User: The target is a Smr/MutS family protein from Mahella: MPEIDLHPEFVDFEDAEYELRDFIRRCRNQRNVKKVRIIHGFGNGSMERLVRQVIEEEGYSAGDYHYDWDNWGATILHL
The starting antibody Fv, numbered sequentially along each chain, is: VH: EVQLVESGGGLVQPGGSLRLSCAASGFTRSDSAMHWVRQAPGKGLEWVASIMPQYGTTYYADSVKGRFTISADTSKNTAYLQMNSLRAEDTAVYYCARIDREDDDPFVYWGQGTLVTVSS VL: DIQMTQSPSSLSASVGDRVTITCRASQSIIDELAWYQQKPGKAPKLLIYSADDLESGVPSRFSGSRSGTDFTLTISSLQPEDFATYYCQQHLSLPTTFGQGTKVEIK

Backbone model:
């Protein structure tokens, strides 16, 4: 399962947003990729909210993503 | 070589206490989540508790809340399950388990289990 | 909590038979379902993850499928070593929950 780590190495949310969109679009174009892991951490929740916003702007709904069941600092997106 | 080893099981009377240990070896991270799953004799699998040492969070099945406490010592790569106020229905083989982070696998690694018998 | 209803609770089959075991989730779990095999006196062994992905080293006679909230484990040609109890598990959320198991007996 492909993954991207946005966790605390990105102080600039604009750069994280760009990298996340690029990651989602690259993975969506791969036939063998069913889902991806997006590591956002806990923090104050700002990165997690950004992740949800980008996911939905890329055309996914709330039924397409959820927390990684044993690591709530990450979100699983079903492509 | 990845290995999980449970210990601390035994025979105990109702209302008694036991502490189980799960020693992990061959893993590259000591702060990964650890899980306990139990199986009563002749019965199915039941998740009991989880700890995410990285975030300091713990989770419990309703059947054990208030009686069991999961903890971890990341320096020893070991998880513990403190079981208090034991009941006959807690009789089971207790397994510790971990996932493989690289694959979206729920429980790839299992110990061989330790038997807890609660009987008068 | 998400309940997993597994059927049948037991079955008997002959070597070479096609065996089908089903689990139904009480609500959507997308594809976050695993299948395990457990032989007597042993820990469970992961067979299938993400509903239909075969774990490394598992024989290709095992397969998984999904239709909505209904999930199926199929053994295409039952072998003597497939005598075991099989469990499904949802891993969408805690509490993670298992089906009650299916005991497969060889005639």
């Amino acid at each position: 399962m492909p993954e991207i780590d946005l966790h605390p190495e990105f102080v600039d949310f604009e750069d994280a947003e760009y990298e996340l969109r690029d990651f989602i679009r690259r993975c969506r174009n791969q036939r063998n990729v069913k889902k991806v892991r997006i590591i956002h951490g806990f923090g104050n929740g700002s990165m997690e909210r950004l992740v949800r916003q980008v996911i939905e702007e890329e055309g996914y709904s709330a039924g397409d993503y959820h927390y990684d069941w044993d690591n709530w600092g990450a979100t699983i997106l079903h492509l | 070589e990845v290995q999980l080893v449970e210990s601390g099981g035994g025979l105990v009377q109702p209302g008694g206490s036991l502490r189980l240990s799960c020693a992990a070896s061959g893993f590259t991270r000591s702060d990964s989540a650890m899980h306990w799953v139990r199986q009563a004799p002749g019965k199915g699998l039941e998740w009991v508790a989880s700890i995410m040492p990285q975030y300091g969070t713990t989770y419990y099945a309703d059947s054990v809340k208030g009686r069991f406490t999961i903890s971890a010592d990341t320096s020893k790569n070991t998880a513990y399950l403190q079981m208090n106020s034991l009941r006959a229905e807690d009789t089971a083989v207790y397994y510790c388990a971990r996932i493989d982070r690289e694959d979206d696998d729920p429980f790839v690694y299992w110990g061989q289990g330790t038997l807890v018998t609660v009987s008068s | 909590d998400i309940q997993m209803t597994q059927s049948p609770s037991s079955l008997s089959a002959s070597v070479g038979d096609r065996v089908t075991i089903t689990c139904r989730a009480s609500q959507s779990i997308i594809d976050e379902l695993a299948w395990y095999q457990q032989k007597p006196g042993k820990a469970p062994k992961l067979l299938i993850y993400s509903a239909d992905d075969l774990e490394s080293g598992v024989p290709s006679r095992f397969s998984g499928s999904r239709s909505g909230t209904d999930f199926t484990l199929t053994i295409s040609s039952l072998q003597p070593e497939d005598f075991a109890t099989y469990y499904c598990q949802q891993h969408l959320s805690l509490p993670t929950t298992f089906g009650q198991g299916t005991k497969v007996e060889i005639k």

Reply: Nothing here is measured; all structures and effects on binding are a model's predictions.

User: What do heavy-chain I99S and P106S do?

Reply: Their predicted effect is negative. In CDR-H3, I99 packs against the target's loop residues W69 and D70, while P106 grazes W69. The mutant has no reliable pose, so its contacts cannot explain the result.

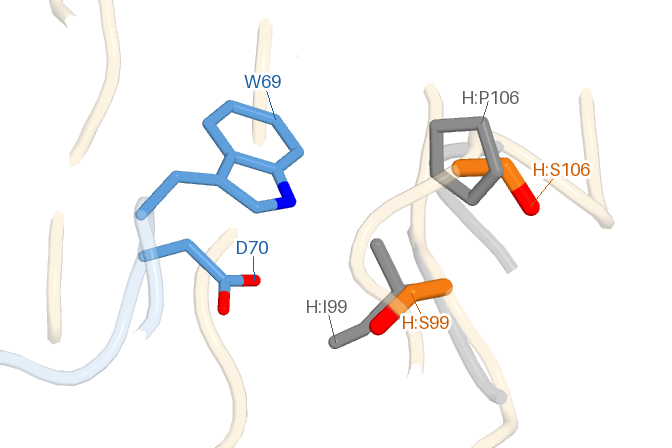
Heavy-chain I99S and P106S overlaid on the earlier pose, with old side chains gray, new ones orange and target W69 and D70 blue. Here and below, any dashes link polar atoms that lie close in one sampled model; the text goes by what most predictions agree on, which may be fewer bonds.

User: And heavy-chain I99V alone?

Reply: The predicted effect is negative here too. Valine is a carbon shorter and might fill the space beside target W69 and D70 less well, but the pose is too uncertain to tell.

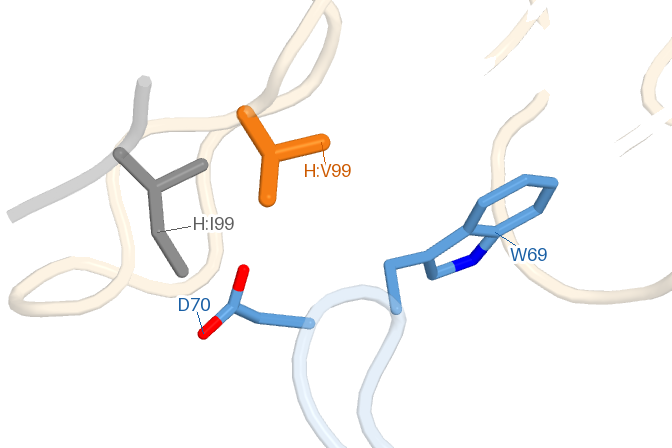
Heavy-chain I99V beside target W69 and D70.

User: What about heavy-chain E102W with light-chain I30F?

Reply: The predicted effect is strongly positive, and this mutant becomes the parent. In CDR-L1, I30 packs only against target H78, whereas the broader F30 ring also covers D64 and H66. Heavy-chain E102 skims target M1, and W102 makes no lasting contact. The added aromatic packing is a plausible cause, though neither mutation is tested alone.

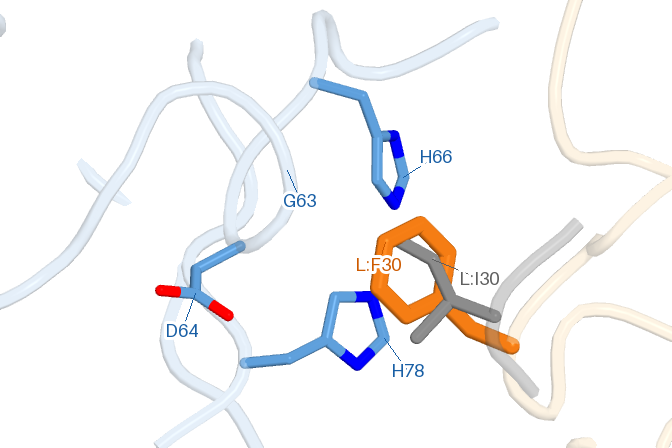
Light-chain I30F with target G63, D64, H66 and H78.

User: What does heavy-chain T57I do?

Reply: It has a positive predicted effect and is carried forward. Both side chains at this CDR-H2 position lie against target F42 and W72. Replacing threonine's hydroxyl with more hydrocarbon probably suits those aromatic rings.

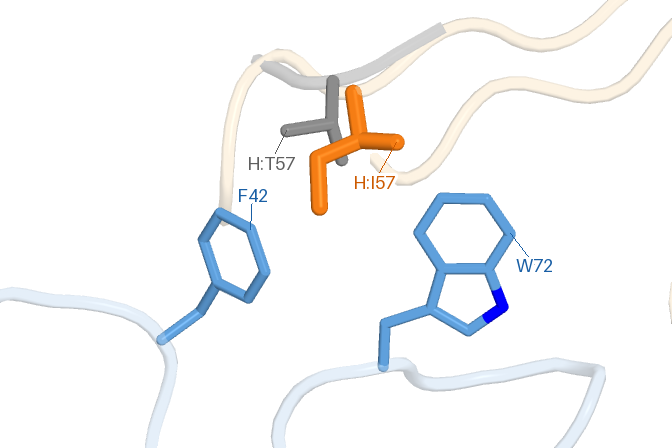
Heavy-chain T57I against target F42 and W72.

User: How about heavy-chain Y59H with light-chain L94K?

Reply: The predicted effect is strongly negative. Heavy-chain H59 keeps tyrosine's contact with target W72. In CDR-L3, however, K94 trades leucine's packing on target W69 and W72 for a hydrogen bond to the W69 backbone. Losing that nonpolar fit may be the cost.

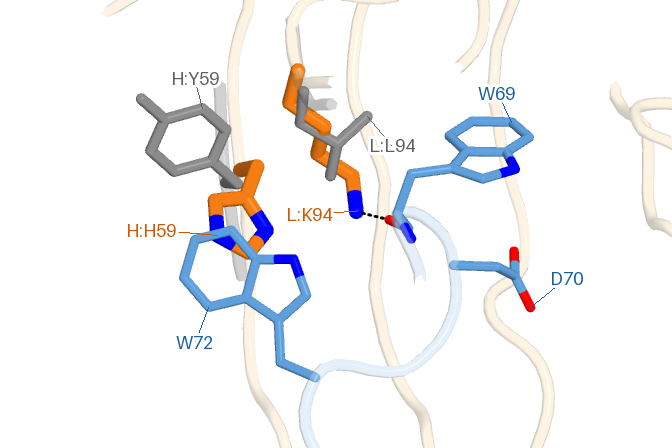
Light-chain L94K and heavy-chain Y59H near target W69, D70 and W72.

User: And light-chain D31N with D53N?

Reply: Together they have a negative predicted effect. D31 forms salt bridges with target K34 and K35, and D53 in CDR-L2 with K34. The neutral amides lose these and hardly reach the target, suggesting that the lysines favor acidic partners.

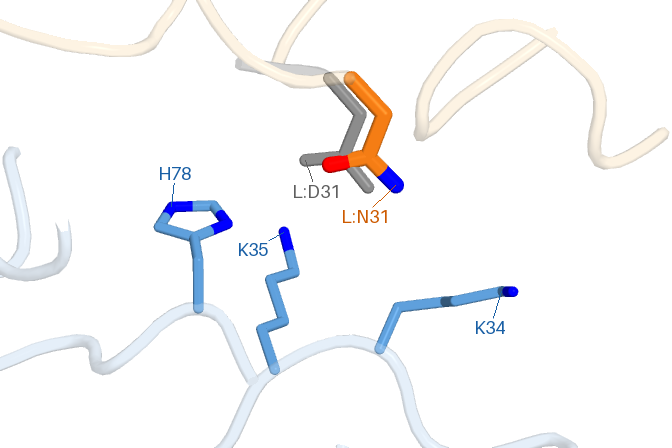
Light-chain D31N near target K34, K35 and H78.

User: What about heavy-chain D31E with light-chain D31G?

Reply: For this pair the predicted effect is strongly negative, with no dependable pose. Heavy-chain D31 only brushes target I39, D70 and N71. Light-chain glycine removes the carboxylate that pairs with target K34 and K35, which is a likelier but unproven cause.

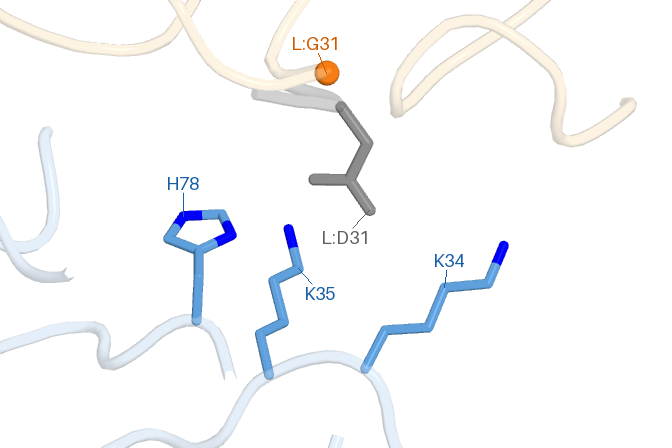
Light-chain D31G near target K34, K35 and H78.

User: How do heavy-chain M52L and R101Y fare?

Reply: They have a large negative predicted effect. In CDR-H3, R101 forms salt bridges with target D68 and D70. Y101 still packs on target R37 and hydrogen-bonds to E3, but cannot supply that charge. In CDR-H2, L52 gives up methionine's contact with target D70 and gains F42. Either change could weaken the hold on the acidic loop.

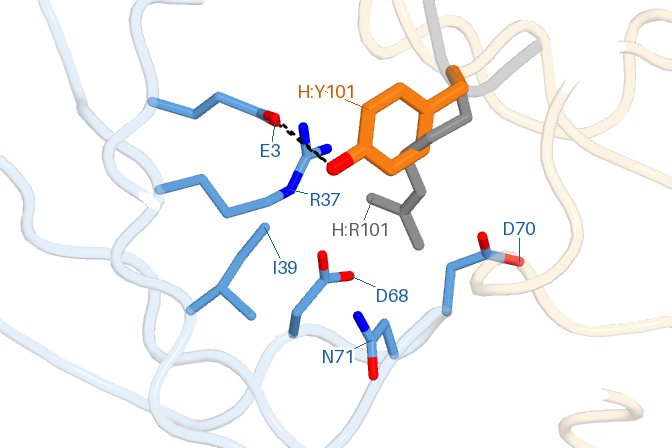
Heavy-chain R101Y among target E3, R37, D68 and D70.

User: And heavy-chain Y55T with D104Y?

Reply: Again the predicted effect is strongly negative. Y55 in CDR-H2 packs on target F42, N71 and G73 and hydrogen-bonds to N71; threonine retains only F42. Y104 in CDR-H3 adds packing on target K35, W69 and I76 but loses aspartate's salt bridge to R37. The extra packing apparently fails to compensate.

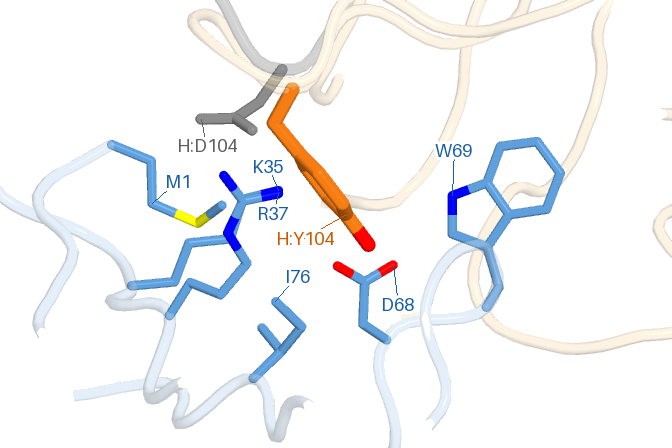
Heavy-chain D104Y among target M1, K35, R37, W69 and I76.

User: What happens with heavy-chain I99V and V108A?

Reply: The predicted effect is positive, making this the new parent. V99 keeps isoleucine's packing on target W69 and D70, and position 108 has no stable target contact either way, so contacts do not explain the gain. Since I99V alone is unfavorable in the starting design, its effect may depend on V108A or the intervening mutations.

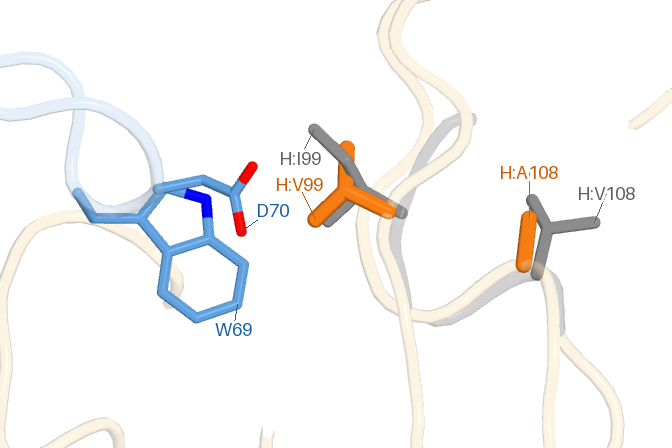
Heavy-chain I99V and V108A, with target W69 and D70.

User: What about heavy-chain Y55D?

Reply: This single mutation has a strongly negative predicted effect. Aspartate touches target F42 but loses the packing on N71 and G73 and the hydrogen bond to N71. It is probably too short to span both target loops.

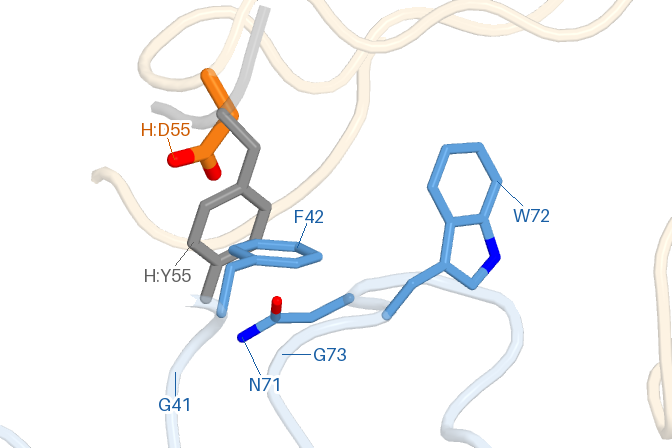
Heavy-chain Y55D near target F42, N71 and G73.

User: And heavy-chain Y55Q with light-chain T96V?

Reply: The predicted effect is large and negative. Glutamine, though longer than aspartate, also keeps only target F42. Light-chain V96 packs on target W69 as threonine does, so the clearer loss is at heavy-chain 55.

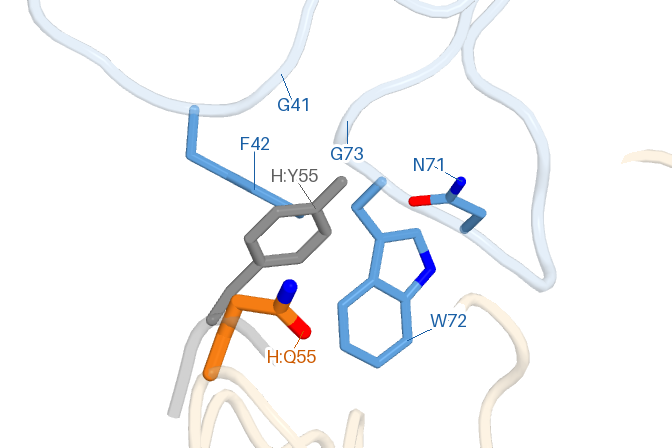
Heavy-chain Y55Q near target F42, N71 and G73.

User: How about heavy-chain I57K with D104E?

Reply: Their predicted effect is strongly negative. K57 still lies against target F42 and W72, but brings a charge to a nonpolar patch. E104 keeps aspartate's contacts with target M1 yet loses the R37 salt bridge, so matching the charge may not suffice. Either mutation could be responsible.

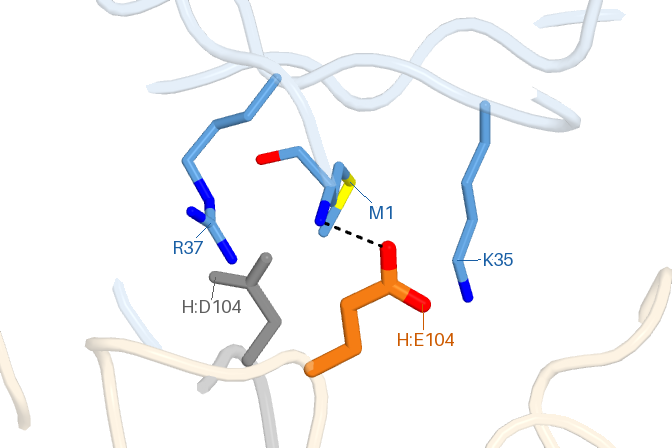
Heavy-chain D104E near target M1, K35 and R37.

User: What does light-chain L94I do?

Reply: Its predicted effect is strongly negative. Leucine packs on target W69 and W72, whereas isoleucine merely grazes W69. The two are isomers, so shape likely matters: branching nearer the backbone seems to fit these tryptophans poorly.

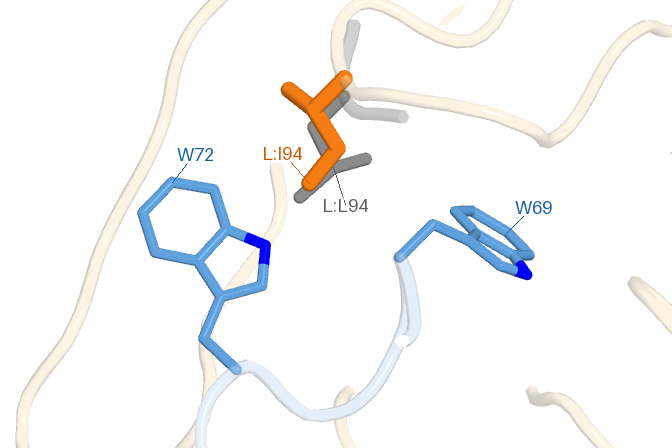
Light-chain L94I beside target W69 and W72.

User: And light-chain L94I together with S50A?

Reply: The predicted effect remains strongly negative. Here I94 packs on target W72 but misses W69. In CDR-L2, alanine loses serine's hydrogen bonds with target K34 and K35. L94I is already costly alone, so the share due to S50A is unclear.

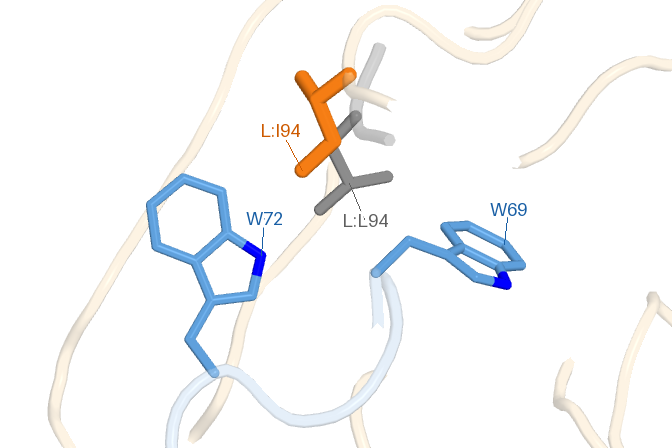
Light-chain L94I, from the double mutant, beside target W69 and W72.

User: What about heavy-chain Y55F with light-chain L92F?

Reply: These have a strongly negative predicted effect. Without the hydroxyl, heavy-chain F55 loses the hydrogen bond to target N71 and packs only on F42. Light-chain F92 keeps leucine's packing on target H66 and adds a backbone hydrogen bond. A ring alone seems insufficient at 55, though L92F may contribute.

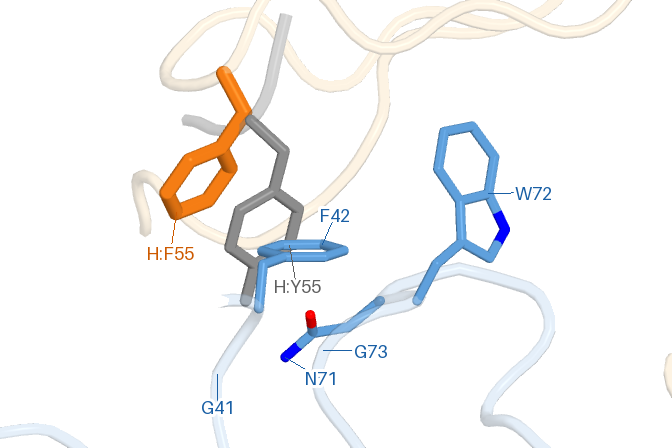
Heavy-chain Y55F near target F42, N71 and G73.

User: And heavy-chain Y55R with R101K?

Reply: The predicted effect is about neutral, and the parent stays. R55 keeps only target F42, while K101 preserves the salt bridges to target D68 and D70 and adds a backbone hydrogen bond to R37. Heavy-chain D104 switches from target R37 to K35, and heavy-chain D105 pairs with R37. These CDR-H3 changes may offset the loss of tyrosine.

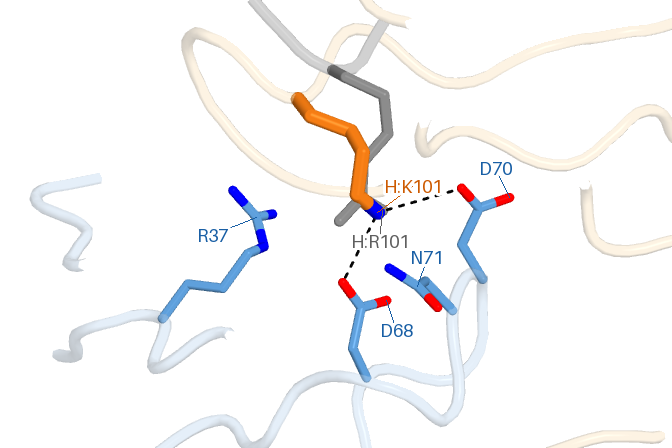
Heavy-chain R101K among target R37, D68, D70 and N71.

User: How do light-chain H91W and L94F fare?

Reply: The predicted effect is strongly negative. In the parent, both CDR-L3 residues pack on target W69, and L94 also on W72. Larger rings might crowd this site, but no trustworthy pose emerges to show it.

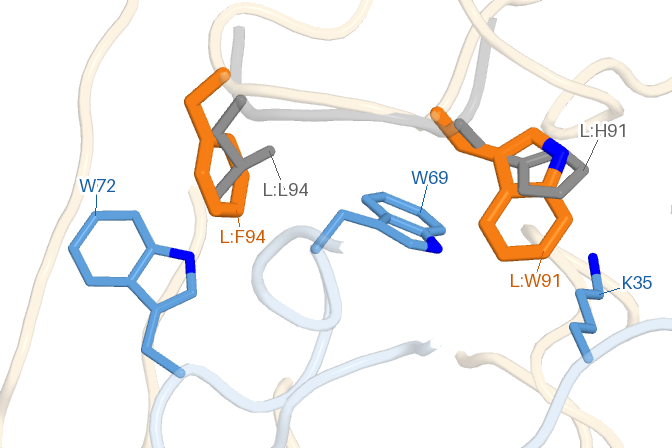
Light-chain H91W and L94F overlaid on the earlier pose, with target K35, W69 and W72.

User: Which design is best overall?

Reply: The parent carrying heavy-chain T57I, I99V, E102W and V108A with light-chain I30F is predicted to be far better than the start, with a confidently modelled interface. Its sequence is: VH: EVQLVESGGGLVQPGGSLRLSCAASGFTRSDSAMHWVRQAPGKGLEWVASIMPQYGITYYADSVKGRFTISADTSKNTAYLQMNSLRAEDTAVYYCARVDRWDDDPFAYWGQGTLVTVSS VL: DIQMTQSPSSLSASVGDRVTITCRASQSIFDELAWYQQKPGKAPKLLIYSADDLESGVPSRFSGSRSGTDFTLTISSLQPEDFATYYCQQHLSLPTTFGQGTKVEIK

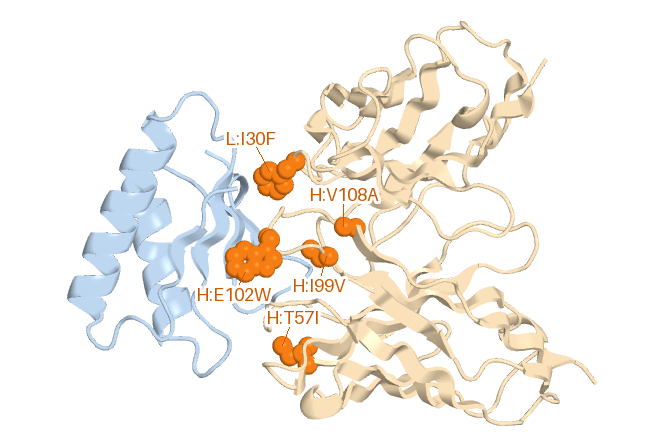
The final complex, with the target pale blue, the binder pale orange and side chains differing from the start as orange spheres.

User: What does this target want from a binder?

Reply: The predictions favor closely fitted packing around the target loop from W69 to W72. Heavy-chain H35, V99 and F107 and light-chain H91, L94 and T96 surround W69, and no tested replacement for L94 holds up. Target F42 and W72 suit nonpolar heavy-chain I57, while heavy-chain Y55 spans F42, N71 and G73. Light-chain F30 offers a ring to target H66 and H78, although its benefit is not separated from heavy-chain E102W.

Around that core, the predictions favor complementary charges: acidic light-chain D31, E32, D52 and D53 for target K34 and K35, arginine or possibly lysine at heavy-chain 101 for target D68 and D70, and heavy-chain D104 near target R37. Much of this evidence comes from paired mutations.

They argue against neutralizing those charges, putting lysine against the aromatic patch, reshaping light-chain L94, or replacing heavy-chain Y55, where only arginine paired with R101K breaks even.